# Editing a minibinder against a SmpA/OmlA lipoprotein

A glutamate on one of the target's helices stands out, paired with an arginine of the starting 75-residue minibinder. The target is a SmpA/OmlA domain-containing lipoprotein from a Flammeovirgaceae bacterium. Nothing here is measured in a laboratory: the structures are computed, and so is the verdict on every edit.

Target sequence: MINHILLYKPNIDKLSTKTFILSIKFKYFAYLVVVLCSCYPTPKVQGFDQNQWEKDLVECNNYRTKQGAPLLINQKDVVLGSNQNEIISLLGSPTKQRLDKRNRKFFFYQLNCENTIELSIRFNAIGAAKEIMIVN

Starting binder: SYLVNVVRLRVRDLVAGSPEQKGRAQRLLELVVKRVKEKGVSEQARQAMIRLLREGLKHPSVDPQVVNEVIRGLQ

Modelled complex:
Amino acid sequence: MINHILLYKPNIDKLSTKTFILSIKFKYFAYLVVVLCSCYPTPKVQGFDQNQWEKDLVECNNYRTKQGAPLLINQKDVVLGSNQNEIISLLGSPTKQRLDKRNRKFFFYQLNCENTIELSIRFNAIGAAKEIMIVN
Amino acid sequence: SYLVNVVRLRVRDLVAGSPEQKGRAQRLLELVVKRVKEKGVSEQARQAMIRLLREGLKHPSVDPQVVNEVIRGLQ
């Protein structure tokens, strides 16, 4: 003779389970937000407009040649010593990168839409910017 | 065309950039669409930009709504 077992689902168990799952989701969401907020400090170059710098290759207004690059060169003490991620935070992704035969890393930034002038940033073996110059 | 290289770099930022870089990349790509609508671009460059954007869609980190809106604006 098989005994019937009544299936019981108390409301308290459902509420406790949903509250527990929601609490876990908040913990992982908070952890995810902290990981996603990992930011590199941006070198503070006085008068430099990052928005105009980034737009200039689409708008072709010569901001990079007339204002942006001169500000970087005139304030190289703020720029030199920065790592690659700090430079990317300031200038965005470089137009091209190069590793020479001595394993020196170079970033190149196009300065005009005709692509006739570039800004060159060289990094040393520990990843610090050591040289910034305009290349024709 | 130089706009094709702009699109290539912005797609890289959508794939692997910080949240700030991804937001800037979206705004710059919208500006590219506006520039193309106003001044035009060769059909070869238009298709190159669309191809780069479609390659970006293959990456799970990319918001497909952002990329598909840009593709729609270029077509």

That glutamate is Glu54. It shares its helix with Lys55, Leu57, Val58 and Glu59, while another part of the site runs from Ile88 to Thr95. Each round edits the template, the best design so far, and is compared with it. Edited residues are always the binder's.

## Round 1: alanine in place of Pro19

Problem: Does this edit in helix 2 matter?

Solution: Predicted binding is about the same, and the template stays. Neither residue keeps steady contact with the target.

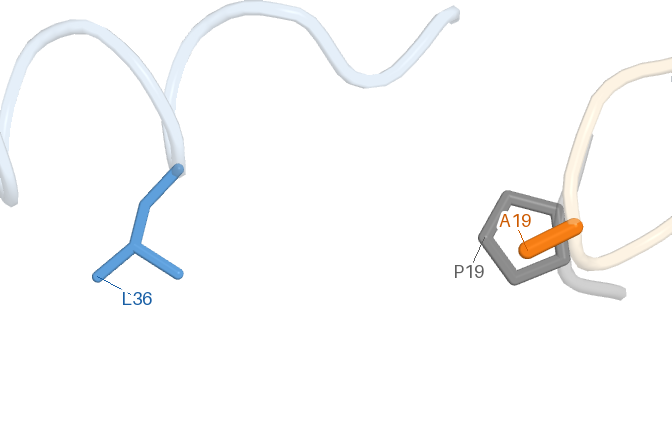
Alanine in place of Pro19 with target Leu36; close-ups show old side chains gray, new ones orange and target residues blue. Each close-up shows one of several predicted models, with close polar atoms joined by dashes; the text follows the consensus of the predictions, so the two can differ.

## Round 2: aspartate in place of Leu3, methionine in place of Leu9

Problem: How does helix 1 take these edits?

Solution: The variant is a much poorer predicted binder, with no reliable placement. Leu3 grazes target Leu57 and Val58, and Leu9 grazes Pro94 and Thr95. Charge beside nonpolar residues may be costly, but neither edit is isolated.

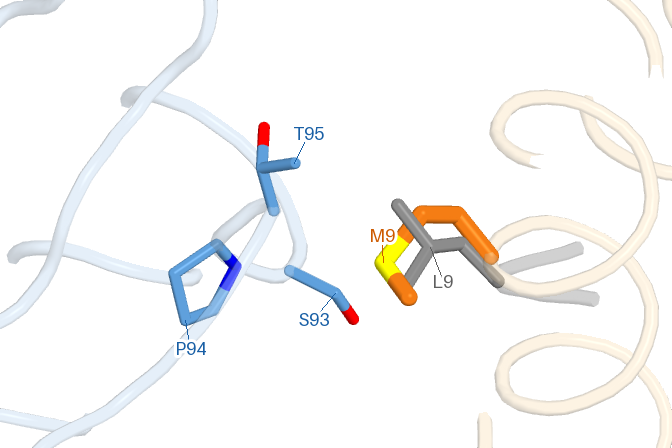
Methionine in place of Leu9, with target Ser93, Pro94 and Thr95.

## Round 3: tyrosine in place of Leu3

Problem: What does an aromatic ring do here?

Solution: It makes a poorer predicted binder. Tyrosine rests against target Val58, which leucine only brushes, so closer contact does not explain the result.

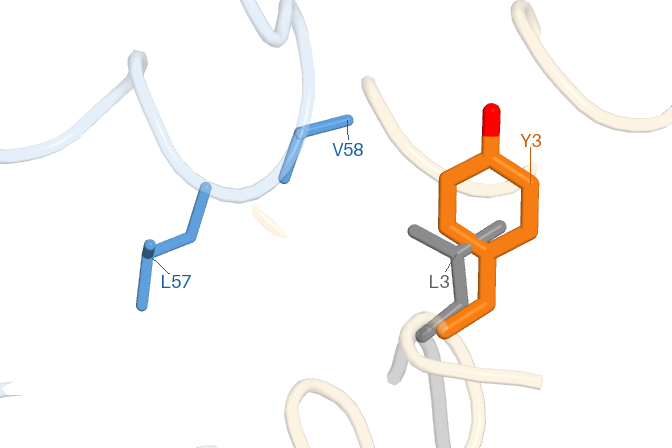
Tyrosine in place of Leu3, with target Leu57 and Val58.

## Round 4: methionine in place of Leu3, serine of Asp13, isoleucine of Val32, tyrosine of Arg35

Problem: What follows from editing helices 1 and 2 together?

Solution: A much poorer predicted binder results, and its position is uncertain. In the template, Asp13 hydrogen-bonds to target Ser93 and the other three touch Val58, Leu3 and Arg35 only lightly. No single edit can be blamed.

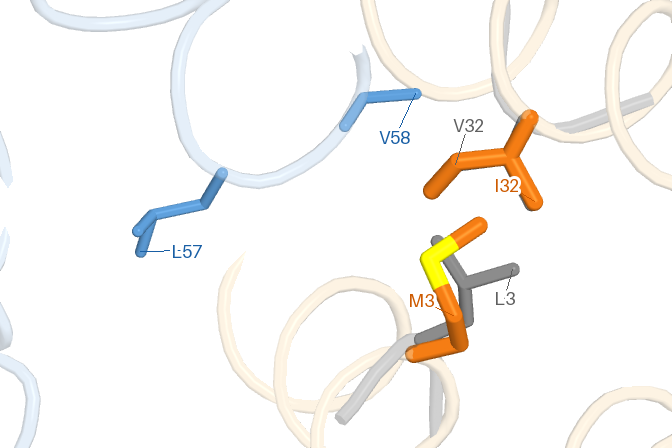
Methionine in place of Leu3 and isoleucine in place of Val32, overlaid on the earlier pose, with target Leu57 and Val58.

## Round 5: lysine in place of Gln21

Problem: How does a positive charge fare here in helix 2?

Solution: This is a much poorer predicted binder, lacking a dependable pose. Gln21 skims target Ile88, a nonpolar neighbour that may suit a charge badly.

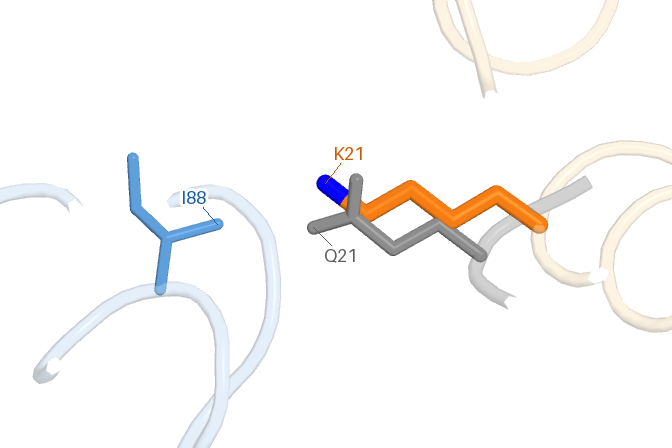
Lysine in place of Gln21, with target Ile88.

## Round 6: tryptophan in place of Tyr2

Problem: What does a larger ring do at the start of helix 1?

Solution: It gives a better predicted binder, the new template. Both rings lie against target Cys60 and Cys113; tryptophan may cover them more fully.

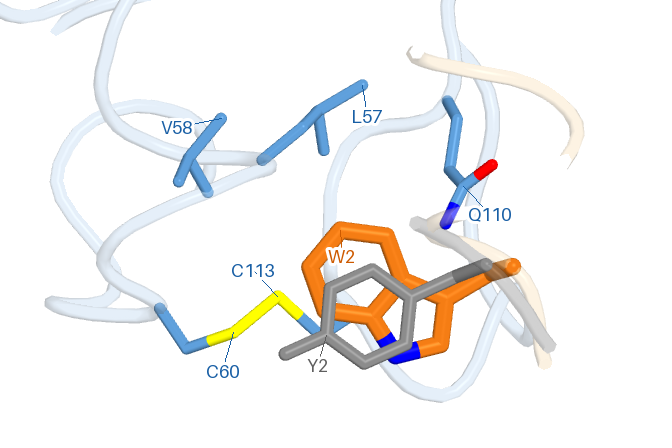
Tryptophan in place of Tyr2, with target Leu57, Val58, Cys60, Gln110 and Cys113.

## Round 7: glutamine in place of Glu20

Problem: What happens when helix 2 loses this negative charge?

Solution: The design is a better predicted binder and is carried forward. Glu20 has no steady contact, whereas glutamine brushes target Ser89. Binder Gln21 now nestles against target Ile88, and binder Arg24 hydrogen-bonds to that residue's backbone, suggesting that neutrality lets the helix settle closer.

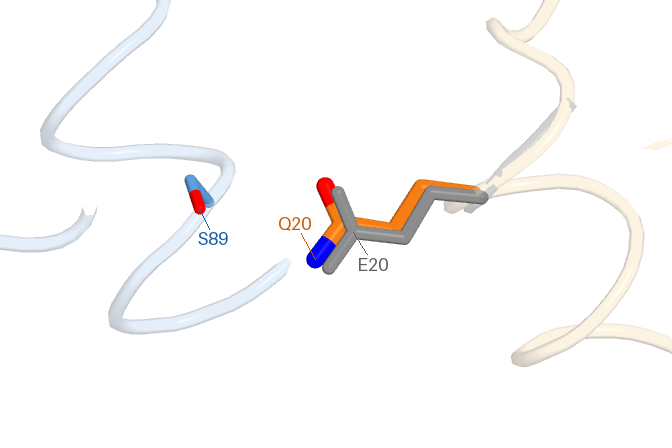
Glutamine in place of Glu20, with target Ser89 and the old binder overlaid on the new pose.

## Round 8: glutamine in place of Leu3

Problem: How does a neutral, polar side chain do here?

Solution: The result is a poorer predicted binder. Leu3 by now leans on target Val58, and glutamine gives up that nonpolar contact.

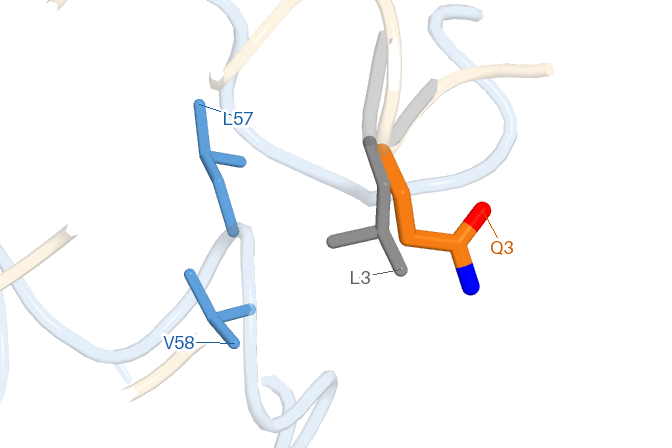
Glutamine in place of Leu3, with target Leu57 and Val58.

## Round 9: tyrosine in place of Leu3

Problem: Does tyrosine behave differently on the current template?

Solution: Again it is a poorer predicted binder. Both residues meet target Val58, while binder Arg35 trades a hydrogen bond to Val58's backbone for a salt bridge with Glu59. Leucine's size and shape seem to fit better.

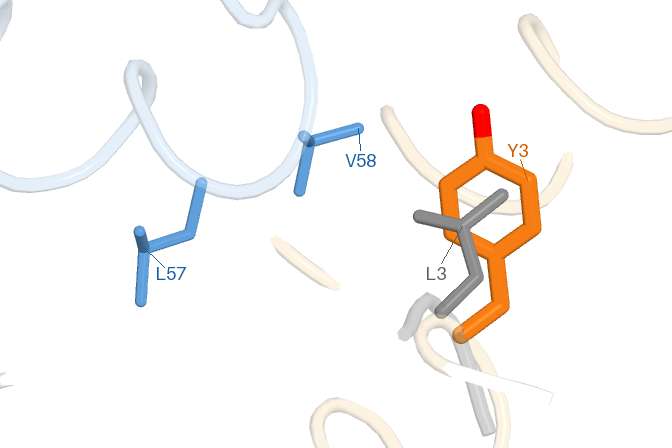
Tyrosine in place of Leu3, with target Leu57 and Val58.

## Round 10: methionine in place of Leu31

Problem: What does a more flexible side chain do in helix 2?

Solution: It yields a poorer predicted binder. Methionine keeps leucine's contacts with target Lys55 and Val58 and adds Glu59. However, binder Gln21 and Arg24 lose their hold on target Ile88, perhaps because the helix shifts.

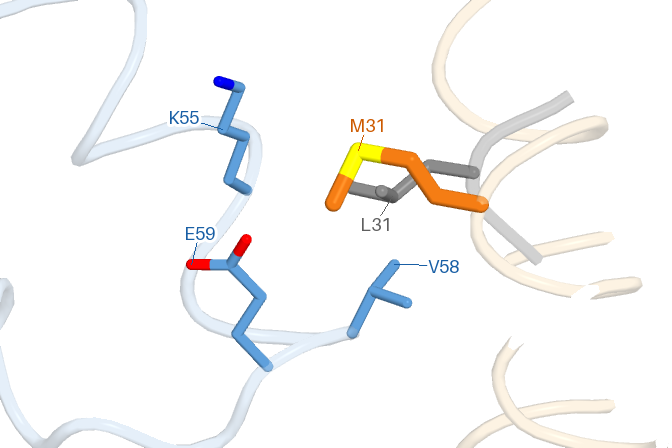
Methionine in place of Leu31, with target Lys55, Val58 and Glu59.

## Round 11: histidine in place of Arg24

Problem: Can histidine stand in for arginine in helix 2?

Solution: The variant is a much poorer predicted binder. Arg24 lies along target Glu54, forms a salt bridge with it and hydrogen-bonds to the backbones of Ile88 and Ser89. Histidine, shorter and mostly neutral, only grazes Glu54 and Gly92. Binder Leu3 also slips from target Val58.

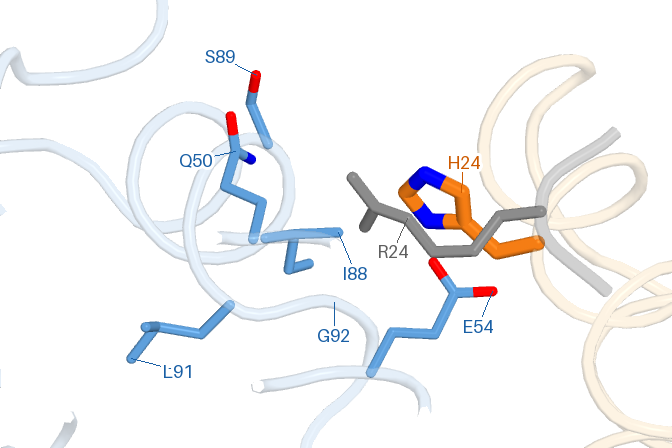
Histidine in place of Arg24, with target residues including Glu54, Ile88, Ser89 and Gly92.

## Round 12: tyrosine in place of Asp13, alanine in place of Val32

Problem: What if one side chain grows and another shrinks?

Solution: Together they make a much poorer predicted binder that cannot be placed reliably. Asp13's hydrogen bond to target Ser93 and Val32's contact with Val58 are both at stake, and either could matter.

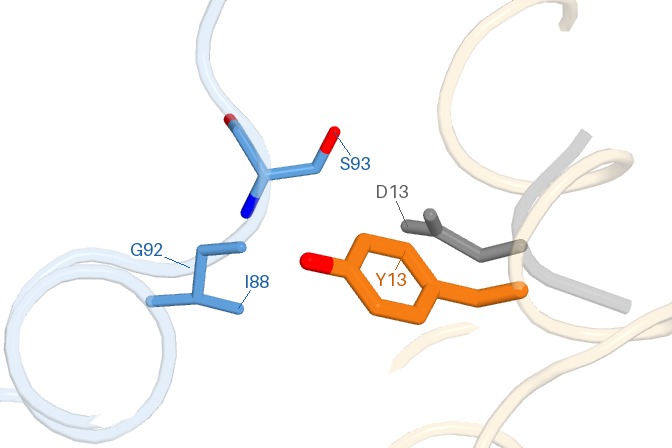
Tyrosine in place of Asp13, with target Ile88, Gly92 and Ser93.

## Round 13: glutamate in place of Gln21

Problem: How does a negative charge fare at this position?

Solution: It too gives a much poorer predicted binder. Glutamine sits against target Ile88, but glutamate merely skims Ile88 and Ser93. Taken with lysine, this suggests that either charge is unwelcome.

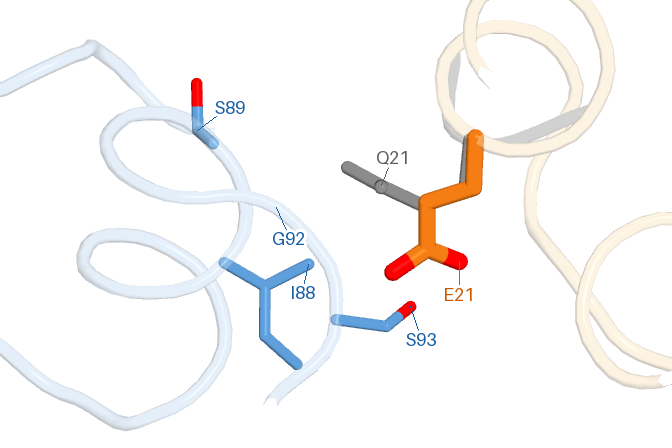
Glutamate in place of Gln21, with target Ile88, Ser89, Gly92 and Ser93.

## Round 14: tyrosine in place of Asn5, isoleucine of Leu9, valine of Ser18, glutamate of Arg24

Problem: What do these edits across two helices and a loop do?

Solution: Out comes a much poorer predicted binder with no trustworthy pose. In the template, Asn5 brushes target Thr95, Leu9 rests on it, and Ser18 has no steady partner. Glutamate at 24 might repel target Glu54, though it is not tested alone.

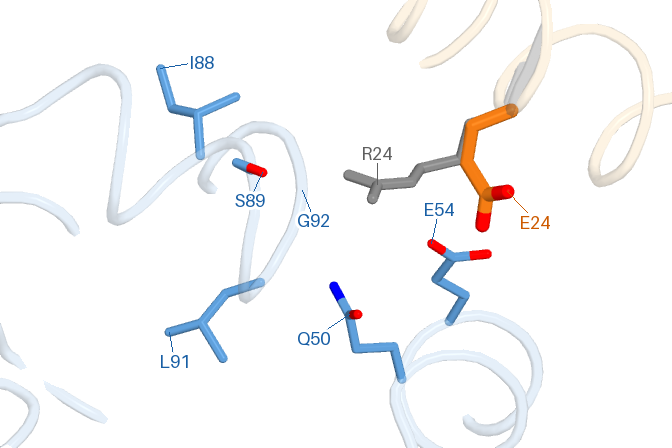
Glutamate in place of Arg24, overlaid on the earlier pose, with target residues including Glu54, Ile88 and Ser89.

## Round 15: asparagine in place of Trp2, alanine in place of Val70

Problem: How do smaller side chains in helices 1 and 4 fare?

Solution: The pair gives a better predicted binder, which becomes the template. Like tryptophan, asparagine hydrogen-bonds to target Leu57's backbone and touches Cys113; it loses Cys60 but adds a hydrogen bond to Gln110. Position 70 has no steady contact either way. The new bond is a plausible cause, though not isolated.

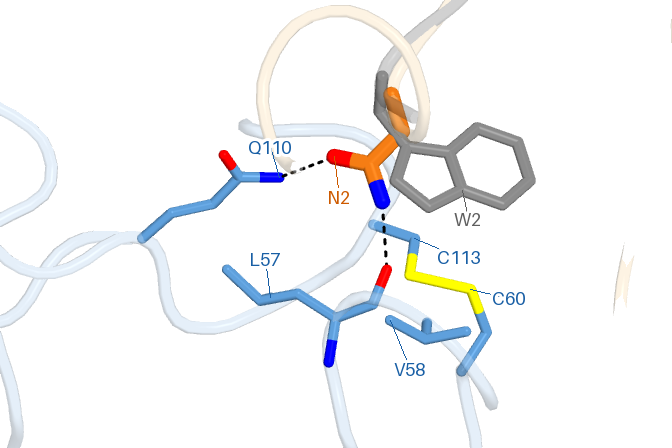
Asparagine in place of Trp2, with target Leu57, Val58, Cys60, Gln110 and Cys113.

## Round 16: isoleucine in place of Arg24, glycine in place of Leu31

Problem: How does helix 2 respond to these edits?

Solution: This design is a poorer predicted binder. Isoleucine still touches target Glu54, without arginine's polar bonds. Glycine, which also tends to loosen helices, keeps only a trace of leucine's contact with target Lys55, Val58 and Glu59. Binder Leu28 gains target Lys55, but binder Leu9 and Arg35 lose their packing.

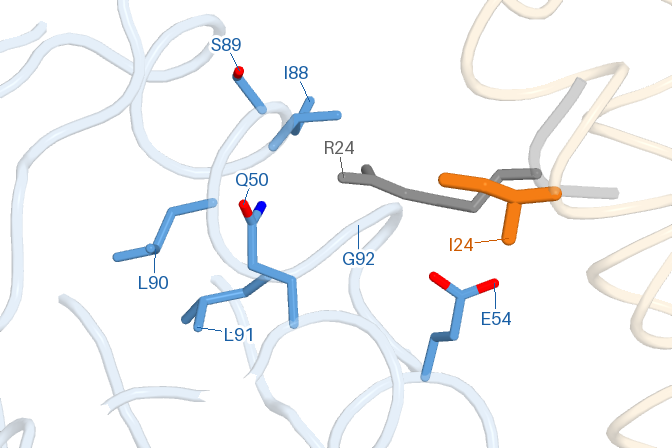
Isoleucine in place of Arg24, with target residues including Glu54, Ile88 and Ser89.

## Round 17: tyrosine in place of Gln20, valine of Gln21, glutamine of Arg24, tyrosine of Arg35

Problem: What comes of reworking helix 2 this broadly?

Solution: Predicted binding is essentially unchanged, so the template stays. Tyr20 hydrogen-bonds to target Ser89's backbone, and Tyr35 keeps contact with Val58. Val21 loses glutamine's hydrogen bond to target Ser93, and Gln24 loses arginine's polar bonds. Binder Arg12 gains hydrogen bonds to the backbones of target Pro94 and Thr95, possibly compensating.

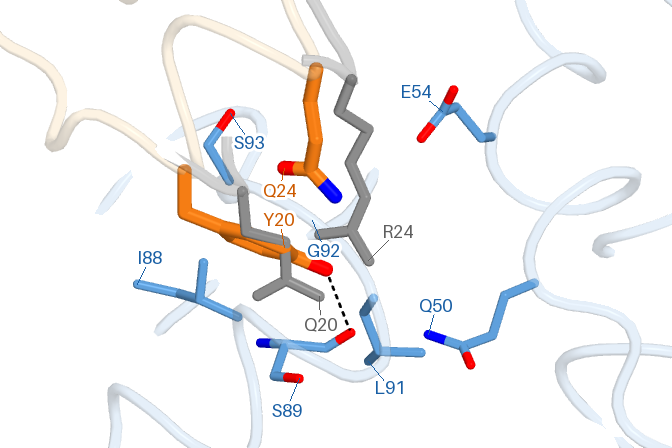
Glutamine in place of Arg24 and tyrosine in place of Gln20, with target residues including Glu54, Ile88, Ser89 and Ser93.

## Round 18: glutamine in place of Arg10, alanine of Pro19, glutamate of Gly23, threonine of Arg24

Problem: What is the net effect on helices 1 and 2?

Solution: The variant is a better predicted binder and is kept. Thr24 rests on target Glu54 without arginine's polar bonds, and position 10's light touch moves from Ser93 to Leu57. Binder Arg12 again bonds to the backbones of target Pro94 and Thr95. Ala19 and Glu23 have no steady contact but may stabilize the helix. The credit cannot be divided.

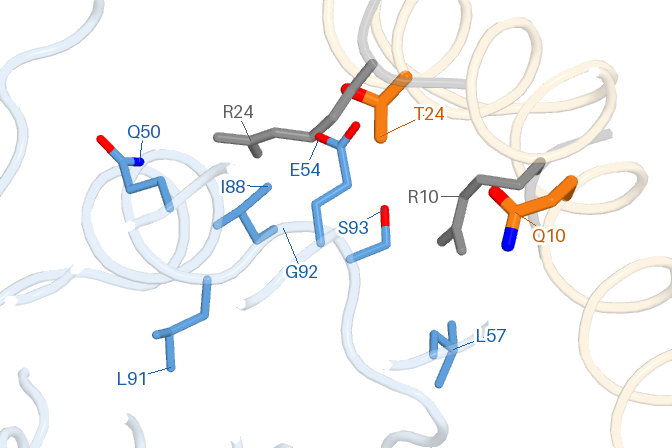
Threonine in place of Arg24 and glutamine in place of Arg10, with target residues including Glu54, Leu57 and Ser93.

## What this target wants

The design from round 18 is the best overall, a much better predicted binder than the start, with a confidently modelled interface.

Final binder: SNLVNVVRLQVRDLVAGSAQQKETAQRLLELVVKRVKEKGVSEQARQAMIRLLREGLKHPSVDPQVVNEAIRGLQ

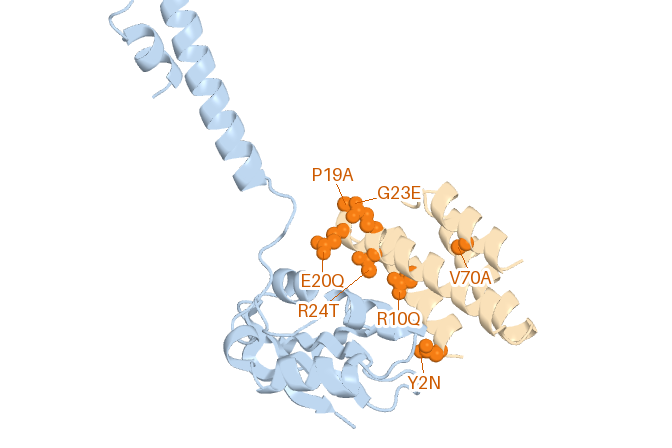
The final complex, with the target pale blue, the binder pale orange and side chains that differ from the start as orange spheres.

The predictions favor nonpolar side chains along the target's Glu54 helix: binder Val6 on Leu57, Leu28 on Glu54, and Leu31 and Val32 on Val58, with Arg35 reaching Glu59. Glu54 still has an arginine partner, now binder Arg27, so position 24 can be a small threonine.

Elsewhere they favor hydrogen bonds: binder Asn2 to target Gln110 and Leu57's backbone, Asp13 and Gln21 to Ser93, and Arg12 to the backbones of Pro94 and Thr95, with binder Leu9 resting on Thr95. They also favor leucine at 3 and neutral side chains at 20 and 21, and weigh against tyrosine or glutamine at 3, glutamate at 20, either charge at 21, histidine at 24 and methionine at 31.